Designing a nanobody against the mRNA interferase RelE/StbE

A surface that mixes oily side chains with polar and charged ones poses a chemical problem: a binder must shield the first kind from water without leaving the others short of partners. Here that surface spans helix, strand and loop on the bacterial mRNA interferase RelE/StbE, and the binder is a nanobody. Nothing here is measured; all structures and outcomes come from computational prediction.

Target sequence: MSSYTIVLAFKAQKQLDKFSDHIATPILEAIANLAEDPRPSGCKKLKGRDGYRIRTGNYRIIYEIFDTDLVIDVVAVGHRKDIYE

Starting nanobody: QVQLVETGGGLVQPGGSLRLSCTASGFSFRFFGMNWVRQAPGKGLEWLSGIGAGTAKTYYADSVKGRFTISRDNAKNTLYLQMNSLQPDDTAVYFCAKDDVFYVPPEPDIGGLDYWGQGTQVTVSS

In silico complex, binder last:
């Protein structure tokens, strides 16, 4: 049973700090689930860079997968209208 | 400044129960995994239980599984350990410890836990 270590980059932490608990909770749950399924149904590989995007409601989670080290780095979280990276 | 403060220790008779609390400050508590670790007199550190951020998935060492329950309240920045059916072998100083990442698979390397509380003494004696 392989599980990934998940790191929240500082930018993602700052973005999440802006959300109330009820908004942040489902986002954090979606992030946690990546540990056992790094490429869930509905994930999308980013164009022109390494990394993936998943969504939870109106929010998007941008992350990178390092399969050799079993690490996921969550690089950004934001409302779909505000996320530019 | 990261601070972790454990409370709830004390003297209890065999078969008794205690609930430990760990109040956290100086970091965004809900973003990090949290753990309980103990040290019995004259012994090394023993990891007991962990709880992840996000899904709050819980993990237990075999020595405490079924007797101890870890939980967290992110609104209060507090980690808990409910300890039931305590026996003399549970006598130890109990520490809460912060993981440096959001999620590490079960039984993290104790050396990778970046901040620890001062500990709270639990003594189980008749």

Residues are numbered sequentially along each chain, not by an antibody scheme. Each variant mutates the running best, initially the starting nanobody, which has no reliably predicted position on the target.

1. Q: Binder F31, in CDR1, has no assignable contacts at the outset. Is F31→Q predicted to strengthen or weaken binding? A: Predicted to weaken it, so F31 stays. With the polar amide in place of the ring, the nanobody's position remains uncertain, and no contact explains the loss.

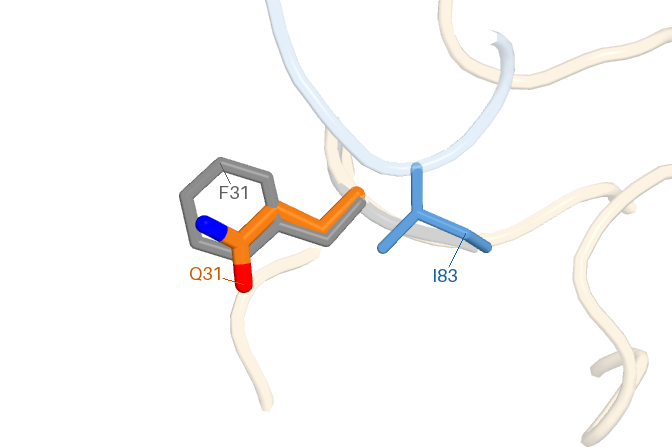
F31→Q near target I83, with the old binder laid onto the new pose, the old side chain gray, the new one orange and the target blue. Only one of the repeated predictions is pictured each time, with dashes for its possible hydrogen bonds; the text counts only contacts that most of the models share.

2. Q: Binder R30 in CDR1 and F102 in CDR3 also lack defined partners. Would R30→Y with F102→V be a step backward? A: Yes, predicted binding worsens, and both are dropped. There is still no dependable pose, and the effects of removing a charge and shrinking a hydrophobic side chain cannot be separated.

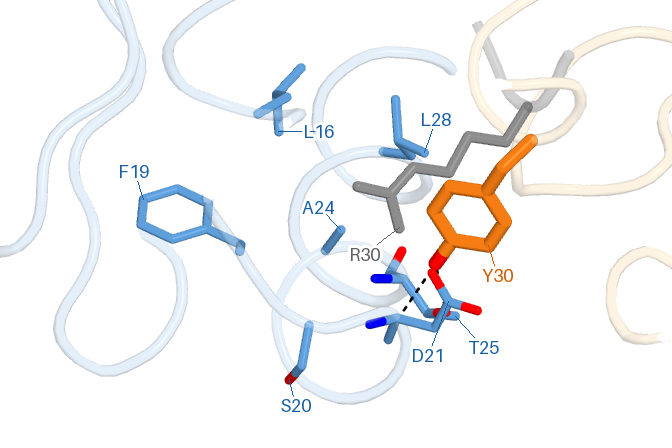
R30→Y with target residues including L16, F19, D21, A24 and L28.

3. Q: Neither binder F32 in CDR1 nor G52 in CDR2 has established contacts. After F32→Y and G52→V, how well is the nanobody expected to bind? A: Probably better than before, and this becomes the running best. A credible pose emerges, in which Y32 hydrogen-bonds to target Q13. V52 makes no lasting target contact but might stiffen its loop; either mutation could be responsible.

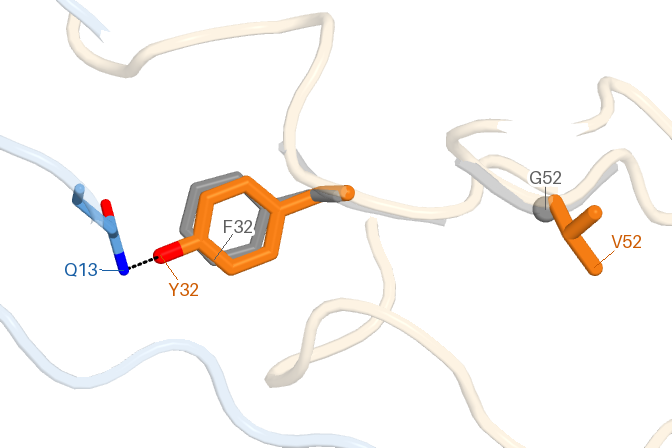
F32→Y and G52→V with target Q13.

4. Q: Binder Y103, in CDR3, hydrogen-bonds to target S3, pairs backbones with I6 and rests against I6 and A35. Is Y103→I predicted to strengthen or weaken binding? A: Predicted to weaken it greatly, so Y103 stays. The pose becomes uncertain. Isoleucine lacks both ring and hydroxyl, and may be unable to brace the loop against the target's strand.

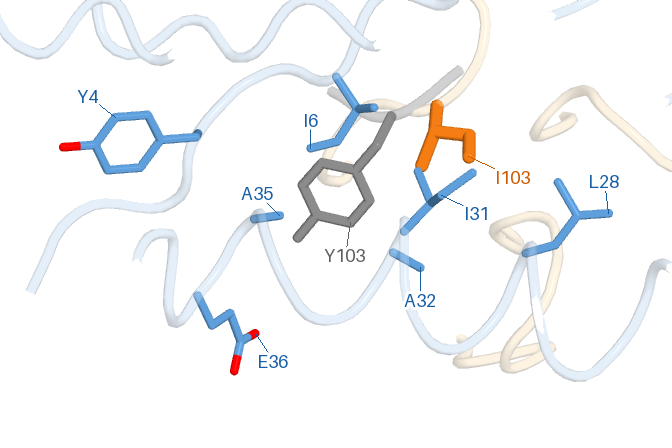
Y103→I with target residues including Y4, I6 and A35.

5. Q: Binder F31 now nestles among target L8, Q13, L16, D17 and L28, while G54 in CDR2 grazes target L28, E29 and A32. Would F31→G with G54→Y be a step backward? A: Yes, predicted binding worsens sharply, and neither is kept. The nanobody can no longer be placed reliably. Emptying a hydrophobic contact, crowding a helix, or both could account for this.

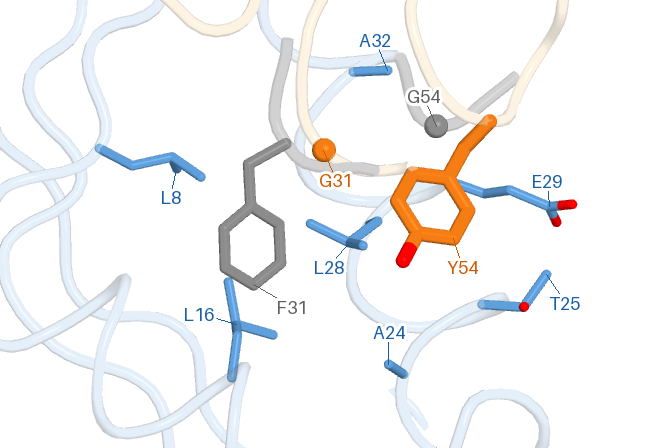
F31→G and G54→Y with target residues including L8, L16, L28, E29 and A32.

6. Q: Binder G54 skims the target helix at L28, E29 and A32. After G54→H alone, how well is the nanobody expected to bind? A: Probably far less well, so glycine remains. No trustworthy pose survives. A ring may not fit so near the helix, or the loop may need glycine's backbone freedom; either would also apply to tyrosine here.

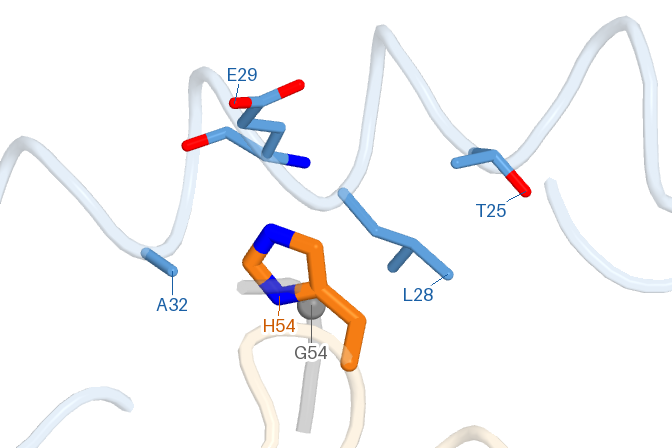
G54→H with target T25, L28, E29 and A32.

7. Q: Binder V104, in CDR3, only brushes target T5. Is V104→S predicted to strengthen or weaken binding? A: Predicted to strengthen it, and S104 joins the running best. Serine touches T5 just as lightly, so contacts do not explain the gain. A small polar group may suit a position that the target hardly covers.

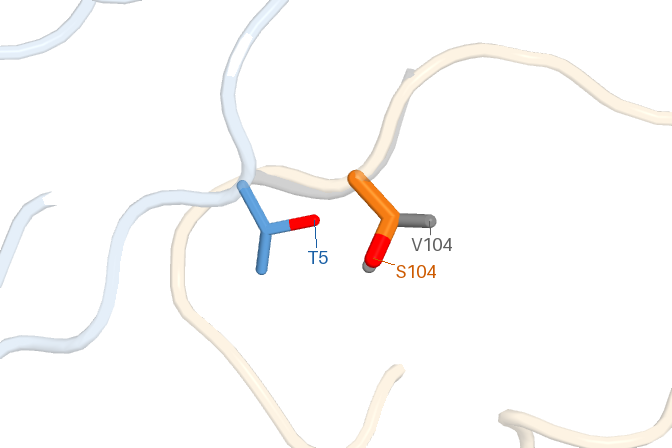
V104→S with target T5.

8. Q: Binder T55, in CDR2, lightly meets target E29, A32 and N33, and binder S104 grazes target T5. Would T55→S with S104→W be a step backward? A: Yes, a large one in predicted binding, and both are discarded. S55 retains only a glancing contact with E29, while W104 presses against T5. Binder G54 gains a backbone hydrogen bond with target E29, but binder P105 loses its packing against target Y4. The bulky indole may displace CDR3, though neither mutation is tested alone.

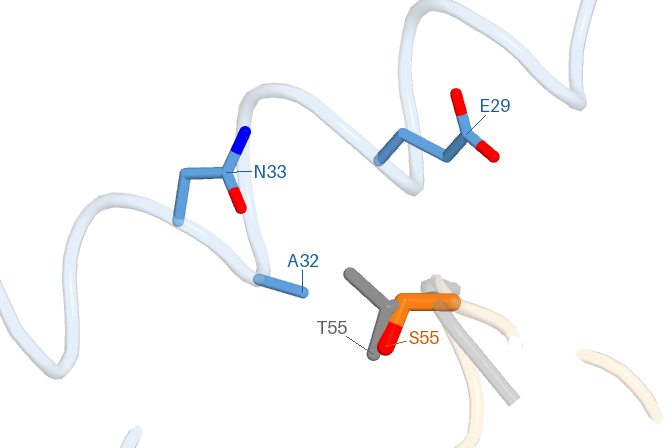
T55→S with target E29, A32 and N33.

9. Q: Binder F102 pairs backbones with target I6 and sets its ring among I6, L8, L28, I31 and A32. After F102→L, how well is the nanobody expected to bind? A: Probably much less well, so F102 stays. The model loses its clear placement. Leucine is also hydrophobic, which suggests that this patch between strand and helix needs the ring's size or flat shape.

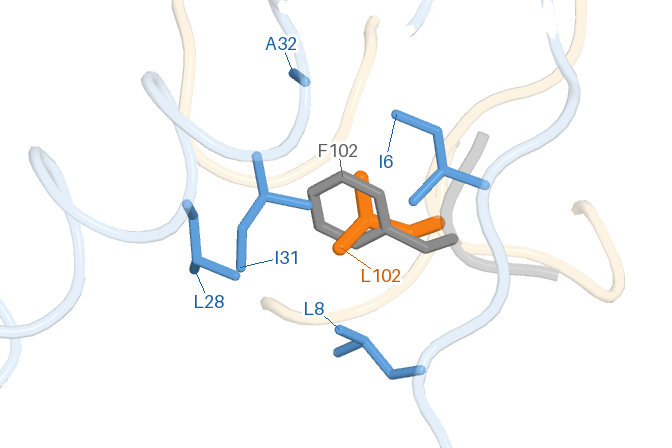
F102→L with target I6, L8, L28, I31 and A32.

10. Q: Binder F31 lies against target L8, Q13, L16, D17 and L28. Is F31→M predicted to strengthen or weaken binding? A: Predicted to strengthen it, and M31 is carried forward. Methionine keeps these partners except L28. Its flexible, nonpolar chain may fit this partly polar hollow better than a rigid ring, while covering the leucines as glutamine and glycine would not.

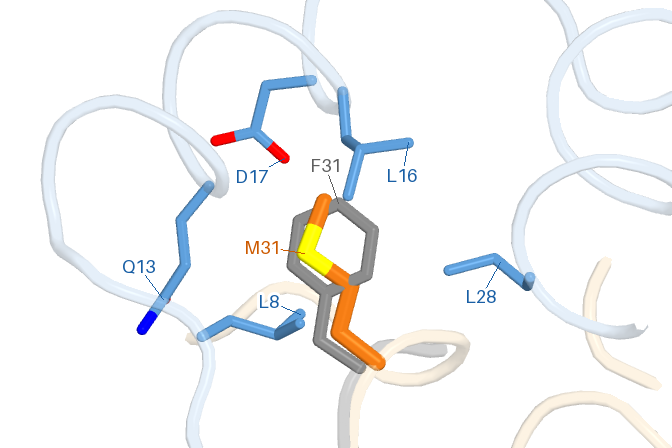
F31→M with target L8, Q13, L16, D17 and L28.

11. Q: Binder E107 and D109, in CDR3, make no persistent contact with the target. Would E107→I with D109→N be a step backward? A: No, a predicted step forward, and both enter the running best. Neither new residue engages the target steadily, but binder R30 now leans on target A24, and binder Y103 loses its hydrogen bond to target S3. The benefit seems indirect, perhaps from removing negative charge or reshaping the loop, and cannot be assigned to either mutation.

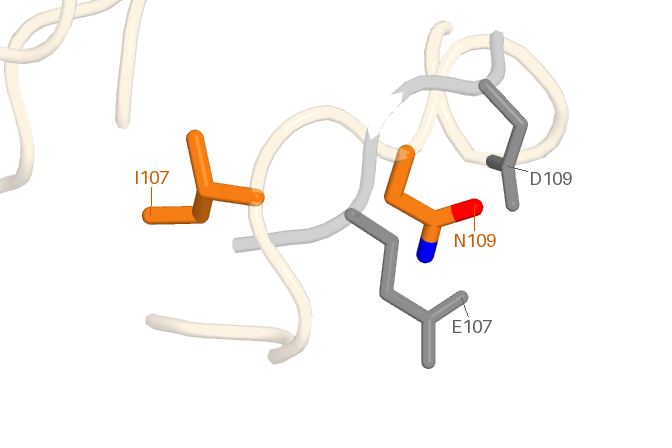
E107→I and D109→N, with no target residue close enough to draw.

12. Q: Binder P105, in CDR3, sits against target S3, Y4 and T5. After P105→I, how well is the nanobody expected to bind? A: Probably far less well, so proline is retained. Isoleucine keeps only the S3 contact, although binder V101 picks up target T5. Proline's ring restricts the backbone and may hold the loop in a shape that follows this segment.

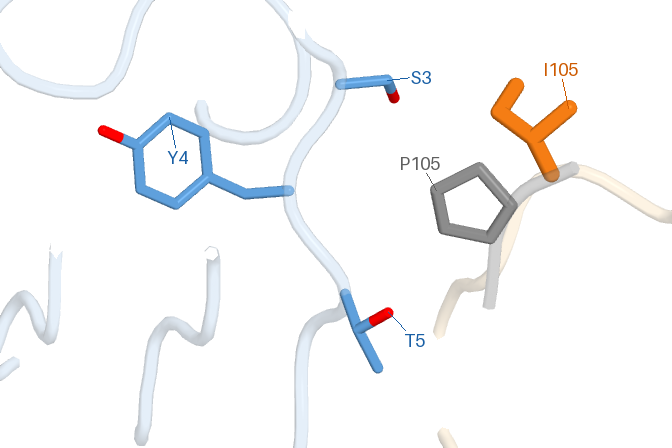
P105→I with target S3, Y4 and T5.

13. Q: Binder Y32 hydrogen-bonds to target Q13. Is the reversion Y32→F predicted to strengthen or weaken binding? A: Neither; predicted binding stays about the same, and the running best keeps Y32. Phenylalanine merely grazes Q13, so the hydrogen bond appears dispensable. This hints that G52→V mattered in variant 3, although the nanobody has since changed elsewhere.

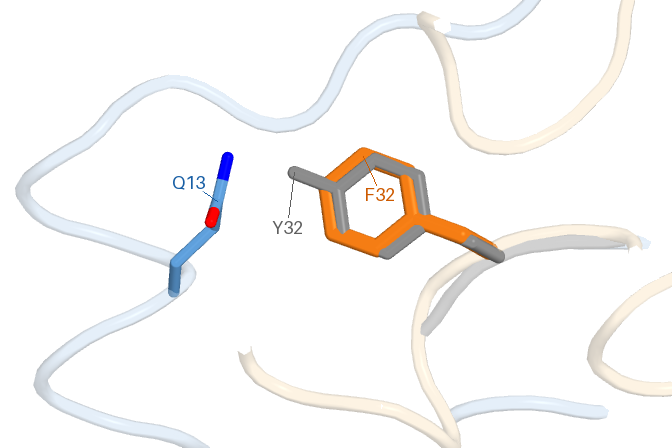
Y32→F with target Q13.

14. Q: Binder P105 spans target S3, Y4 and T5. Would P105→F be a step backward? A: Yes, predicted binding falls steeply, and P105 stays. The aromatic ring makes only faint contact with Y4 and T5. As with isoleucine, greater hydrophobic bulk apparently cannot replace proline's compact, constrained shape.

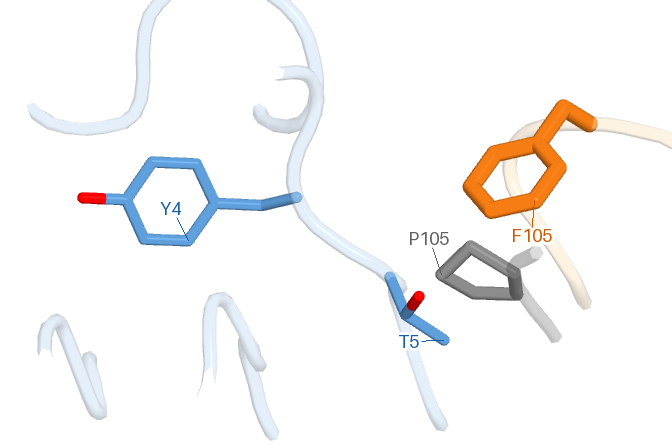
P105→F with target Y4 and T5, the old binder laid onto the new pose.

15. Q: Binder T55 brushes target E29, A32 and N33, while binder F102 bonds to the backbone of target I6 and covers I6, L8, L28, I31 and A32. After T55→H and F102→I, how well is the nanobody expected to bind? A: Probably much less well, and neither is adopted. The pose is too uncertain to assign contacts. Variant 9 makes the lost phenyl ring a plausible cause, but histidine may contribute.

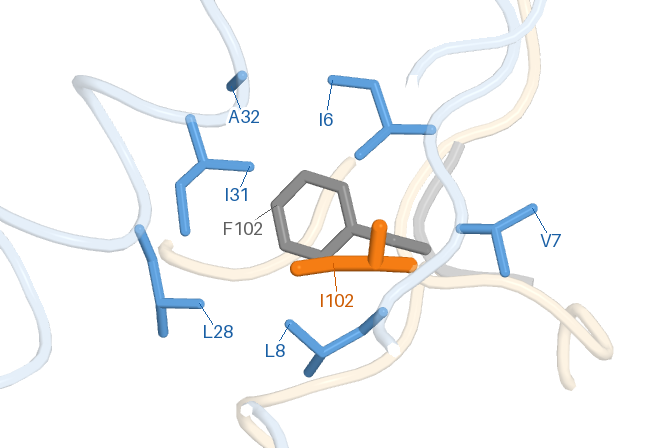
F102→I with target I6, V7, L8, L28, I31 and A32.

16. Q: Binder Y32 has target Q13 as its hydrogen-bond partner. Is Y32→M predicted to strengthen or weaken binding? A: Predicted to weaken it severely, so Y32 remains. Methionine finds no stable target contact, and binder R30 loses its packing against target A24. Since phenylalanine is tolerated, the aromatic ring probably matters more than the hydroxyl, perhaps by supporting CDR1.

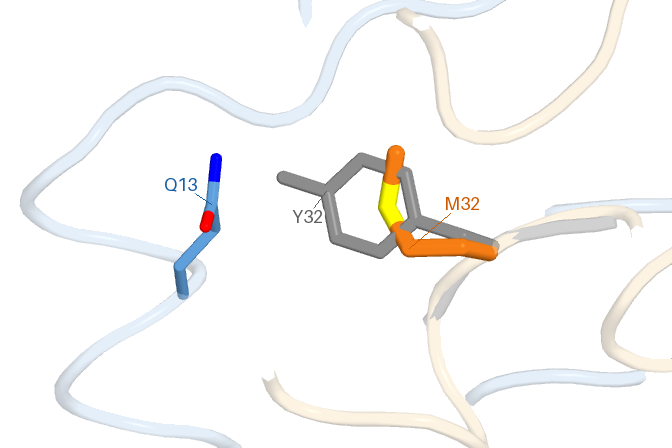
Y32→M with target Q13.

17. Q: Binder F102 still pairs with target I6 and covers I6, L8, L28, I31 and A32. With M31, I107 and N109 now in the nanobody, would F102→L be a step backward? A: Yes, predicted binding is far worse, and F102 is kept. This time the pose holds, and leucine preserves the backbone bond and every packing partner except L28. Binder V101 gains contact with target T5, and binder Y103 regains its bond to target S3, without making up the loss. Reaching fully across the patch may be what the ring provides.

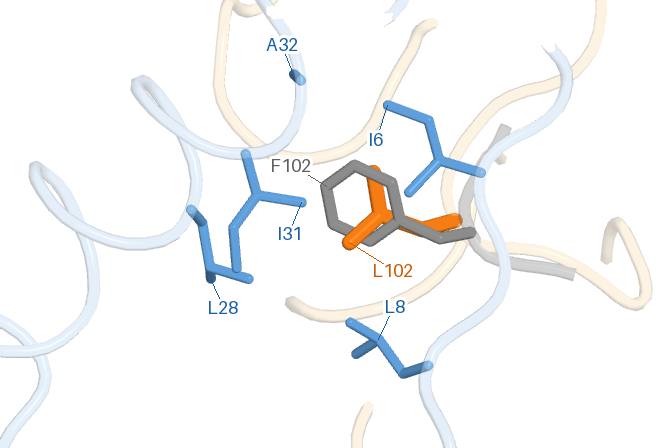
F102→L with target I6, L8, L28, I31 and A32.

The best design overall carries F31→M, Y32 from F32→Y, G52→V, V104→S, E107→I and D109→N. It is predicted to bind far better than the start, with a confidently modelled interface.

Final nanobody: QVQLVETGGGLVQPGGSLRLSCTASGFSFRMYGMNWVRQAPGKGLEWLSGIVAGTAKTYYADSVKGRFTISRDNAKNTLYLQMNSLQPDDTAVYFCAKDDVFYSPPIPNIGGLDYWGQGTQVTVSS

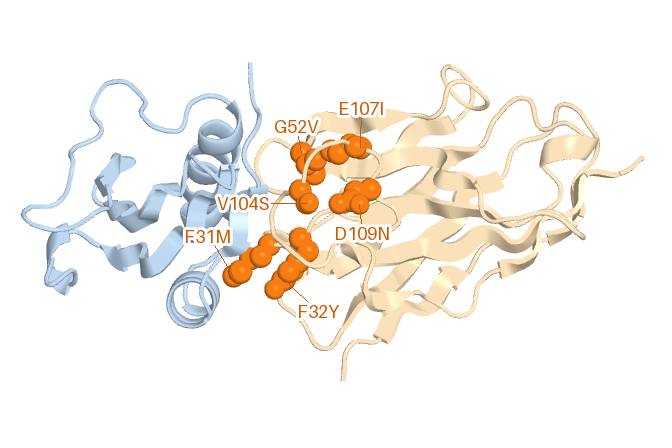
The final complex, with the target pale blue, the binder pale orange and side chains that differ from the start as orange spheres.

The predictions favor a CDR3 that lies along the target's strand. Binder F102 and Y103 pair backbones with target I6 and cover the neighboring hydrophobic surface, flanked by binder V101 on target V7 and binder P105 on target S3 to T5. In CDR1, flexible, nonpolar M31 covers target L8 and L16, and either tyrosine or phenylalanine serves at position 32. Binder S28 hydrogen-bonds to target D17, while binder R30 bonds to the backbone of target L16 and F19 and forms a salt bridge with D21, though neither binder residue is tested alone.

The predictions also favor keeping binder G54, a small polar residue at 104 and, as a pair, uncharged residues at 107 and 109. They argue against aliphatic replacements for the rings at 32, 102 and 103, bulky side chains at 54, and trading P105 for a larger hydrophobic residue.